# Mutating a nanobody against peptidase M15A

The target was peptidase M15A from Eubacteriales, and the sequence used may represent a single domain of the protein.

Target sequence: MYMLEKDVKLSANFCVSEFACKGGGGRVLFDMELVRRLQGLRDYFKRPIVITSGYRTRSYNDMVGGAENSQHIYGRAADIKVVGIGSDKIAAAAIRLGFRGVGIYENFVHVDVRKSLVNRLGRAYDIWRA

The site of interest included strand residues such as T52, D79, K81 and W128, helix residues such as Y60 and H72, and loop residues such as K22, R56 and the stretch from Y105 to F108.

Starting nanobody: QVQLQESGGGLVQPGGSLRLSCAASGDFFSIYDVGWYRQAPGHQRELVAVKVTEFIEVYTESVKGRFTISRDNARKMVYLQMNSLKPEDTAVYYCNAERPGSSGYGGGSKTYWGQGTQVTVSS

Co-folded model of the target and the binder:
Amino acid sequence: MYMLEKDVKLSANFCVSEFACKGGGGRVLFDMELVRRLQGLRDYFKRPIVITSGYRTRSYNDMVGGAENSQHIYGRAADIKVVGIGSDKIAAAAIRLGFRGVGIYENFVHVDVRKSLVNRLGRAYDIWRA
Amino acid sequence: QVQLQESGGGLVQPGGSLRLSCAASGDFFSIYDVGWYRQAPGHQRELVAVKVTEFIEVYTESVKGRFTISRDNARKMVYLQMNSLKPEDTAVYYCNAERPGSSGYGGGSKTYWGQGTQVTVSS
């Protein structure tokens, strides 16, 4: 577990610490597909992406009211903001760029690379509005 | 449930400073992400600052180097220190608290707003 030294870059614009669990003592887990697709969004928008929640320990996920099988627990999800870009536009781009779970919230978007490749409606992604 | 109340707005000359405060009430304040947004007449509400971690804050480009967000979990307070104010900073400023979203279908997130405090930067 890397907790104290220089932050390690995972892509041109994302570092390990950005995915660390809040309140988890610096614990971090990330799927490289998530990182690659986030870099794709960064390149598409040409604006900073703020990760407000990445990996979650099971205890932290419970504390914040996350789903029992939350993709955040597996390091496959991020809650994001893109400065100056509204949630609907972020979500549309996330679907185009291959995210398989997309949740639209008032001030952020949940994106994930869940392992299920086709949802119950035959689509390659799940999308929901909170 | 969280309730938020901003204060500290007012009229100030260009180059001046203001410190906005946001008092929170309710349980579990420390688990909420906190931020400041602003809305000028005829514009959509825009992000000003968000507290990403205890050590990392993110700001919209136009306020970088001039504004500083902070929080005090013990006192349930969020602050925005605003220095070198410009006329384009004139807006209603809103304190925001939001609970991290669920990754699951049907999961919800809770987002709370204050009623806003007016900041006017004018000669």

Residues are numbered sequentially along each chain, without an antibody numbering scheme. All structures here were computed, so every effect on binding is a prediction rather than a measurement. Each design was made from and compared with the best one so far, called the reference. The first reference was the starting nanobody, which could not be placed reliably on the target.

## Design 1: E98A

E98A, in the binder's CDR3, decreased predicted affinity. Alanine removed a negative charge and most of the side chain. Neither version had a dependable binding geometry, so no particular contact could account for the result, and the starting nanobody remained the reference.

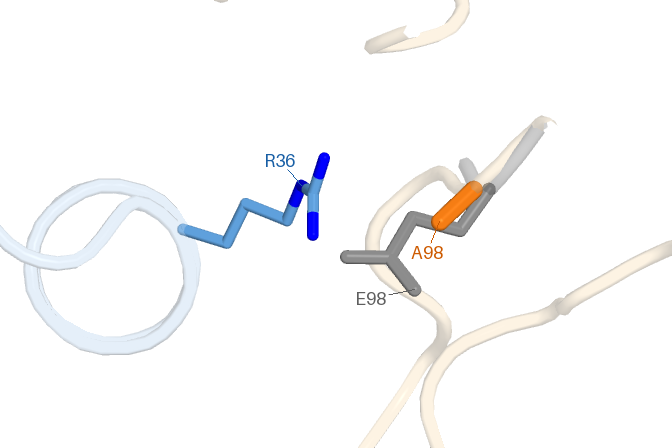
E98A is shown near target R36 with the old binder laid onto the new pose, the old side chain in gray, the new one in orange and the target in blue. In every panel, a dashed line is a polar contact in that particular model; only those that persist from model to model count as bonds in the text.

## Design 2: G101N

Predicted affinity decreased with G101N, and the mutation was dropped. Asparagine added a polar side chain to CDR3 and gave up some of glycine's backbone freedom. With the binder's placement still uncertain, the structures offered no explanation.

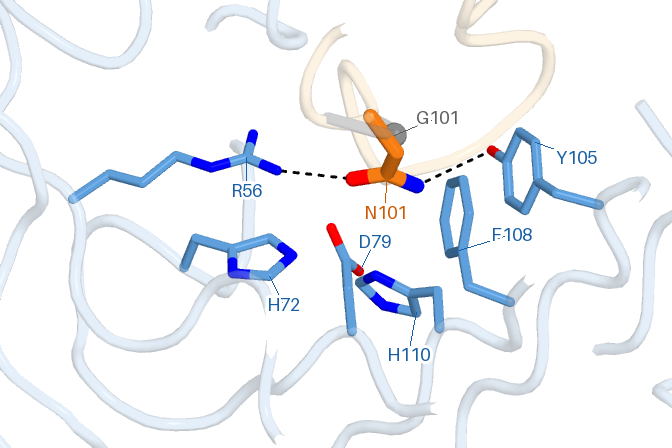
G101N is shown with target R56, H72, D79, Y105, F108 and H110.

## Design 3: Y32N + D33S + S103G

Combining Y32N + D33S in CDR1 with S103G in CDR3 decreased predicted affinity. All three residues became smaller, but no well-defined complex emerged, and their separate effects could not be distinguished. The reference stayed the same.

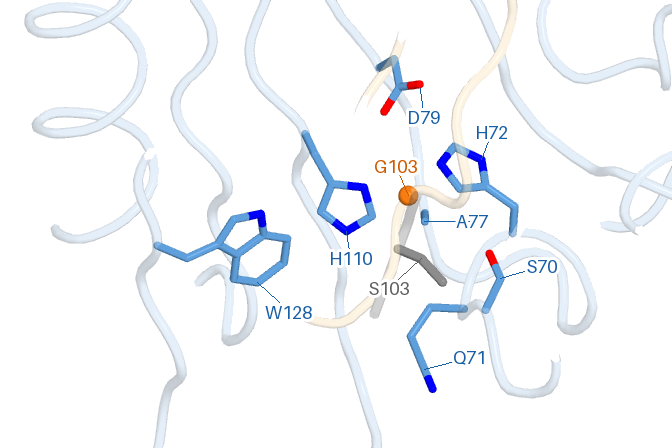
S103G is shown with target residues including S70, H72, H110 and W128.

## Design 4: E98D + S103G + G108L

The CDR3 mutations E98D + S103G + G108L increased predicted affinity, and all three were carried forward in a new reference.

The binder now had a credible position on the target. Its D98 formed a salt bridge with target K81, hydrogen-bonded to N107 and rested against N107 and F108. Binder G103 only grazed a patch that included target S70, H72, H110 and W128, while binder L108 made no consistent contact. Aspartate is one methylene shorter than glutamate and may have placed its charge better, although this design alone could not assign credit to any one mutation.

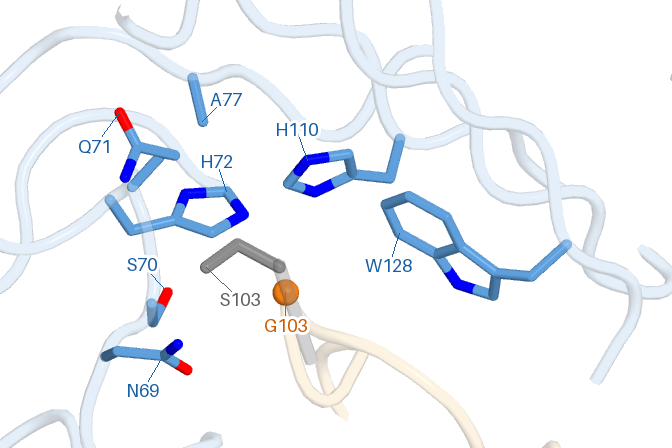
S103G is shown with target residues including N69, S70, H72 and W128.

## Design 5: D33T + G101P + G104S

D33T + G101P + G104S brought a large decrease in predicted affinity and was discarded. In the reference, binder D33 formed a salt bridge with target K22. The backbone of binder G101 hydrogen-bonded to target R56 and D79, and that of binder G104 to target W128.

The variant had no reliable placement. Threonine removed the charge, proline restricted the backbone and removed its amide hydrogen, and serine added bulk. Any of these could have contributed.

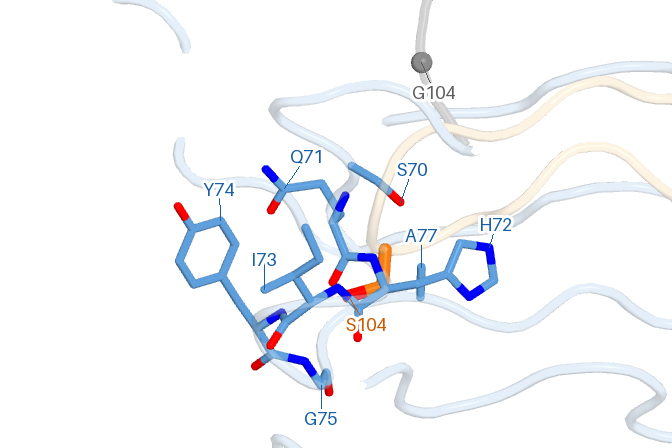
G104S is laid onto the earlier design's pose, with target residues including S70, Q71, H72 and Y74.

## Design 6: D98H

With D98H, predicted affinity decreased sharply. The binder's aspartate had engaged target K81, N107 and F108, whereas the histidine variant could not be positioned with confidence. A bulkier, mostly neutral ring was probably a poor partner for the positive lysine. D98 was retained.

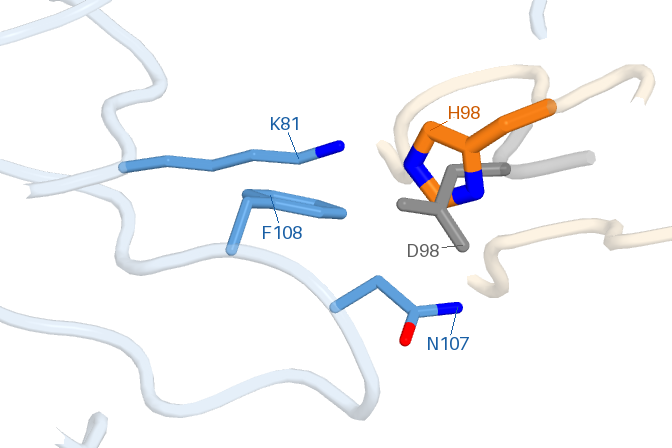
D98H is shown with target K81, N107 and F108.

## Design 7: G107I

G107I greatly decreased predicted affinity and left the binding geometry uncertain. This CDR3 glycine had no persistent contact with the target, so lost contacts at that position did not explain the result. A branched side chain may have disturbed the loop's shape. The glycine stayed.

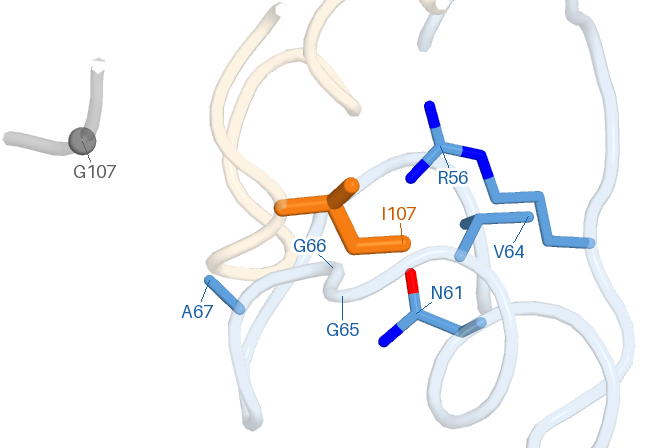
G107I is laid onto the earlier design's pose, with target residues including R56, N61 and V64.

## Design 8: G104Y

A large decrease in predicted affinity followed G104Y, which was not kept. Binder G104 had hydrogen-bonded to target W128 through its backbone, and the tyrosine variant lacked a trustworthy fit. Such a close backbone approach may have left little room for an aromatic ring.

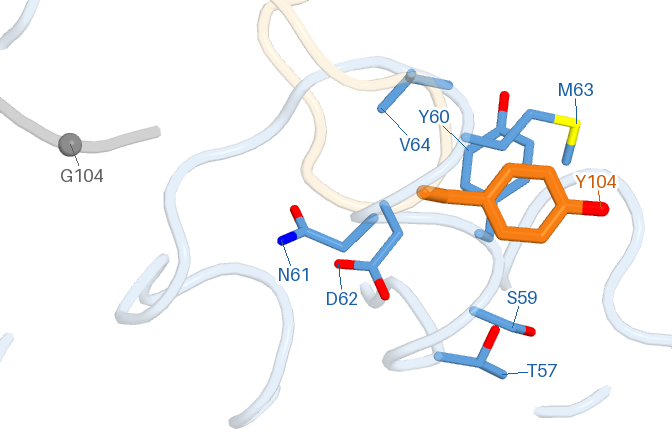
G104Y is laid onto the earlier design's pose, with target residues including Y60, N61, M63 and V64.

## Design 9: V58D + G103Y + T111N

Predicted affinity decreased steeply with V58D + G103Y + T111N, and the reference held. Binder V58 in CDR2 had lain against target V50, binder G103 had brushed the patch around target H72, and binder T111 in CDR3 had touched target E106.

No clear binding arrangement remained. A charge at a hydrophobic contact, crowding from tyrosine and loss of threonine's methyl group were all plausible causes.

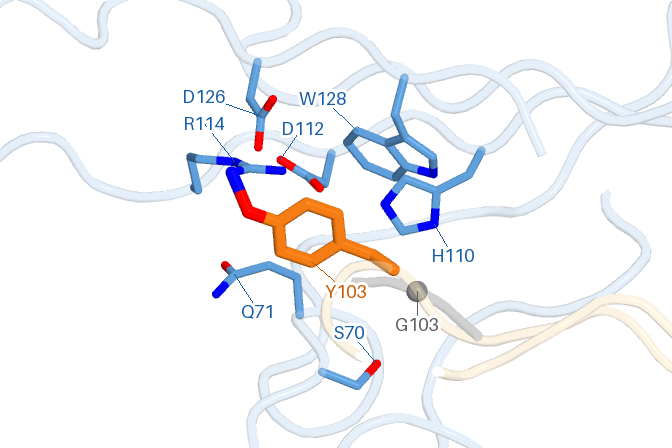
G103Y is shown with target residues including S70, H110, R114 and W128.

## Design 10: Y32N

On its own, Y32N increased predicted affinity, and this design became the reference. The CDR1 tyrosine had made no lasting target contact, whereas asparagine hydrogen-bonded to the backbone of target T52. A short amide appeared well suited to that strand's backbone.

Other contacts shifted too. Binder D33 switched its salt bridge from target K22 to K81, and binder Y37 and N96 gained hydrogen bonds to target N107. Binder I31 lost its packing against target M63 and V64. The benefit may therefore have reflected a wider adjustment of the interface.

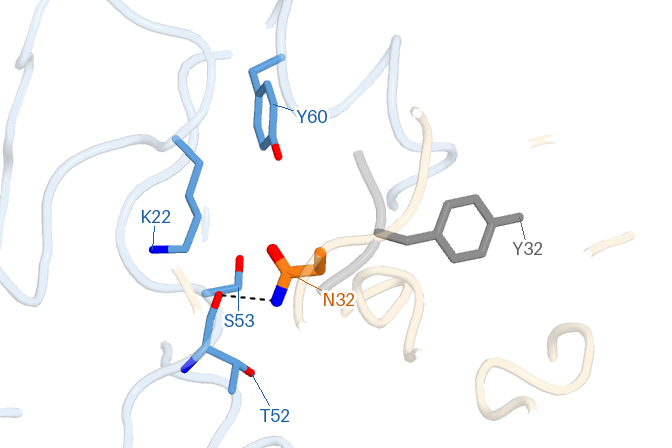
Y32N is shown with target K22, T52, S53 and Y60.

## Design 11: D33L

D33L decreased predicted affinity by a wide margin and was set aside. Binder D33 had sat against target T52 and paired with K81, but with leucine the complex became poorly defined. A larger, nonpolar side chain probably fitted badly between these polar neighbors.

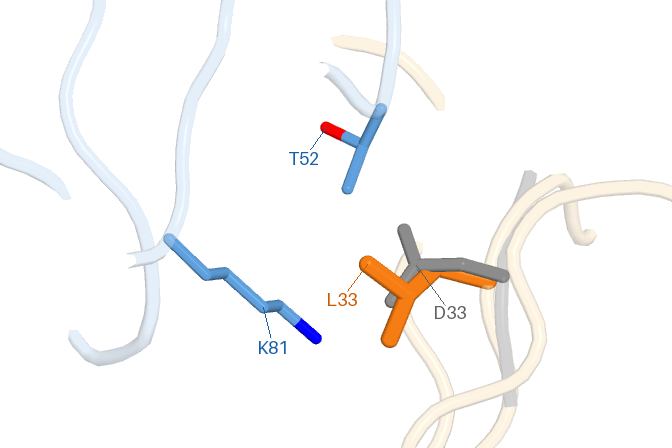
D33L is laid onto the earlier design's pose, with target T52 and K81.

## Design 12: D98E + G103S + G104S

Together, D98E + G103S + G104S caused a large decrease in predicted affinity. They lengthened the acid paired with target K81 and added side chains where CDR3 approached target H72 and W128. The binder's placement became unreliable, perhaps through crowding, although no single mutation could be blamed. None was kept.

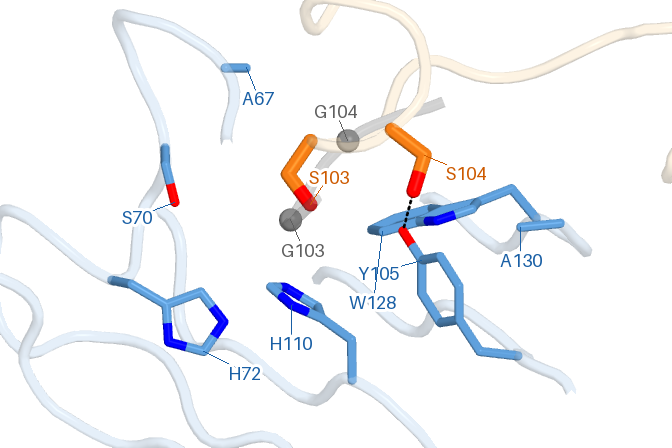
G103S and G104S are shown with target residues including S70, H72, Y105 and W128.

## Design 13: G101E

For G101E, predicted affinity decreased strongly, so glycine stayed. The backbone of binder G101 had hydrogen-bonded to target R56 and D79, and the variant had no convincing orientation. Repulsion from target D79 was possible. However, neutral asparagine had also done worse in the starting nanobody, suggesting a need for glycine's small size or flexibility.

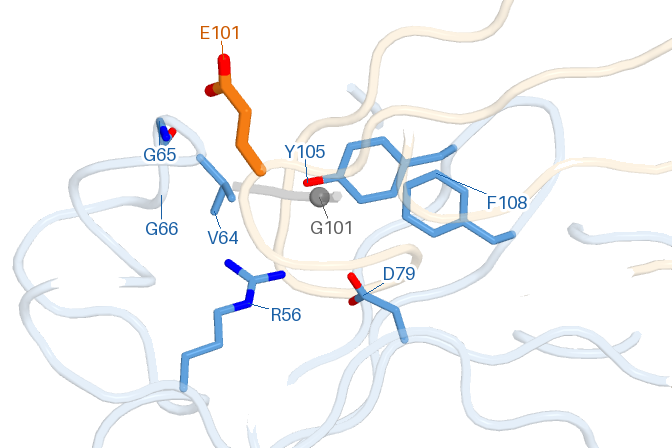
G101E is laid onto the earlier design's pose, with target residues including R56, D79 and F108.

## Design 14: D98E

Reverting D98E alone greatly decreased predicted affinity. Binder D98 had bonded to target K81 and N107 while touching F108, and glutamate left the binding geometry unresolved. Because both residues carry the same charge, this comparison pointed to side-chain length and supported a role for E98D in design 4. Aspartate remained.

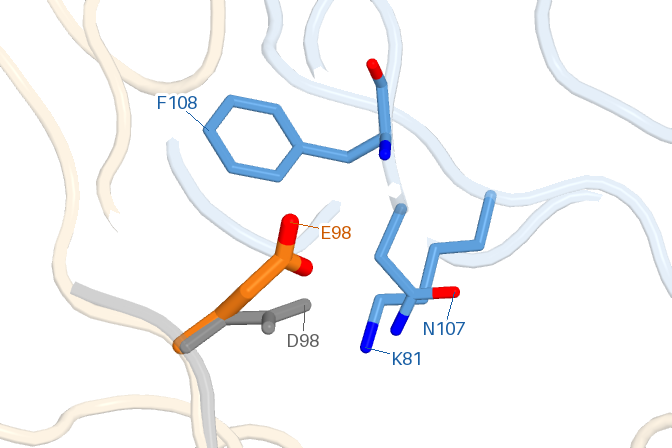
D98E is laid onto the earlier design's pose, with target K81, N107 and F108.

## Design 15: D98T

D98T led to a steep decrease in predicted affinity and was rejected. Here the complex could still be interpreted: threonine kept the contact with target F108 but lost the K81 salt bridge and the N107 hydrogen bond.

Elsewhere, binder S102 lost its hydrogen bond to target Y105, while binder Y105 and T111 lost packing against target D126 and N107, respectively. The aspartate's polar bonds may thus have helped seat much of CDR3.

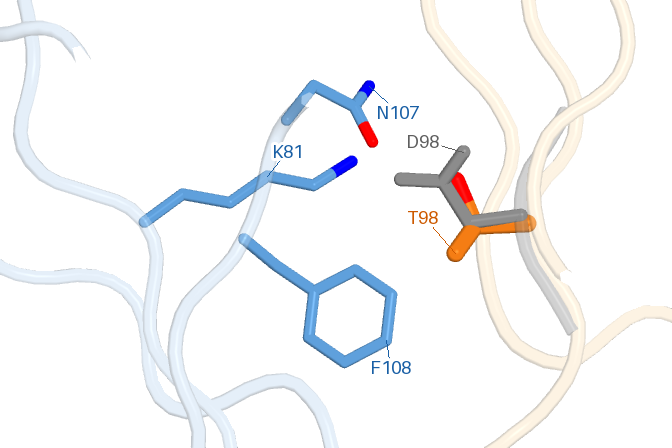
D98T is shown with target K81, N107 and F108.

## Design 16: T111I

Predicted affinity decreased sharply with T111I, leaving the reference unchanged. Binder T111 had nestled against target E106 and N107, but the variant could not be placed reliably. Isoleucine keeps threonine's branching while being larger and nonpolar, which may have suited this polar loop poorly.

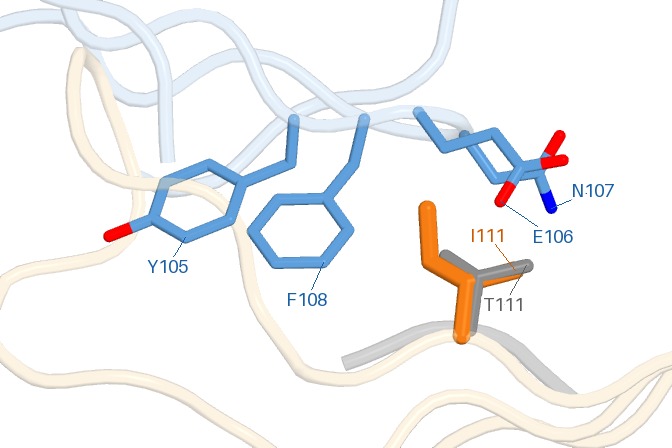
T111I is laid onto the earlier design's pose, with target Y105, E106, N107 and F108.

## Design 17: G103L

G103L produced a large decrease in predicted affinity and was dropped. Binder G103 had skimmed target residues including A67, H72, H110 and W128, and leucine gave no dependable complex. The glycine's light contacts may have marked a tight passage with no space to fill.

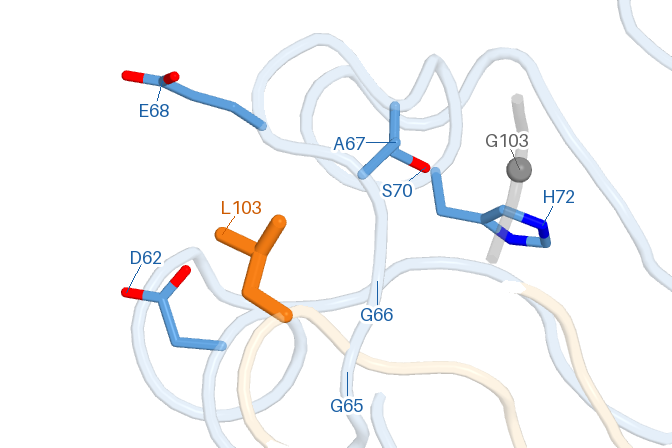
G103L is laid onto the earlier design's pose, with target residues including A67, S70 and H72.

## Design 18: D33S

Predicted affinity increased with D33S, and the mutation was kept. Serine preserved the packing against target T52 but gave up the salt bridge to K81. Meanwhile, binder N32 gained a hydrogen bond to target Y60, and framework residue Y37 gained one to target K81. Taken with D33L, this suggested that small size and polarity mattered more than charge at binder position 33.

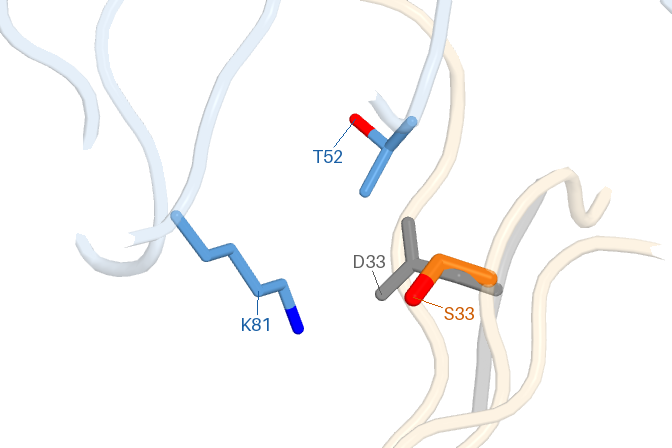
D33S is shown with target T52 and K81.

## The resulting nanobody

Design 18 was the best overall, carrying Y32N + D33S + E98D + S103G + G108L.

Final sequence: QVQLQESGGGLVQPGGSLRLSCAASGDFFSINSVGWYRQAPGHQRELVAVKVTEFIEVYTESVKGRFTISRDNARKMVYLQMNSLKPEDTAVYYCNADRPGSGGYGGLSKTYWGQGTQVTVSS

Its predicted affinity showed a large increase over the start, although confidence in the modeled interface was only moderate. It contained every mutation from design 3, a set that had decreased predicted affinity without E98D and G108L. A mutation's value can depend on the sequence around it.

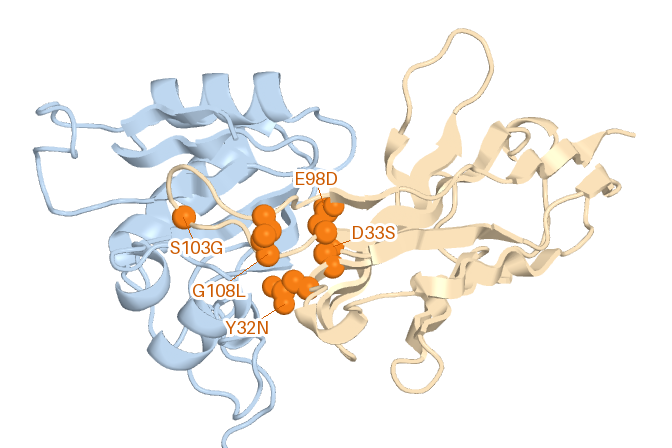
The final complex is shown with the target in pale blue, the binder in pale orange and the side chains that differ from the start as orange spheres.

## What this target wants from a binder

The predictions favored aspartate at binder position 98, facing target K81, N107 and F108. Both its charge and its short reach appeared important. Around it, binder Y37 and N96 hydrogen-bonded to target K81 and N107, while binder T111 and W113 met target E106 and N107.

In CDR3, they favored glycine at positions 101, 103 and 104, where the backbone ran close to target R56, D79, H72 and W128. In CDR1, they favored small polar residues, with N32 and S33 beside target T52. Binder F29 and V58 supplied hydrophobic contacts with target M63 and V50, respectively, although neither was tested alone. The contribution of G108L was also never isolated.

The predictions argued against glutamate, histidine or threonine at binder position 98, larger hydrophobic residues at 33 and 111, and bulky replacements for the CDR3 glycines tested. That included binder G107, which appeared to matter even without a stable contact of its own.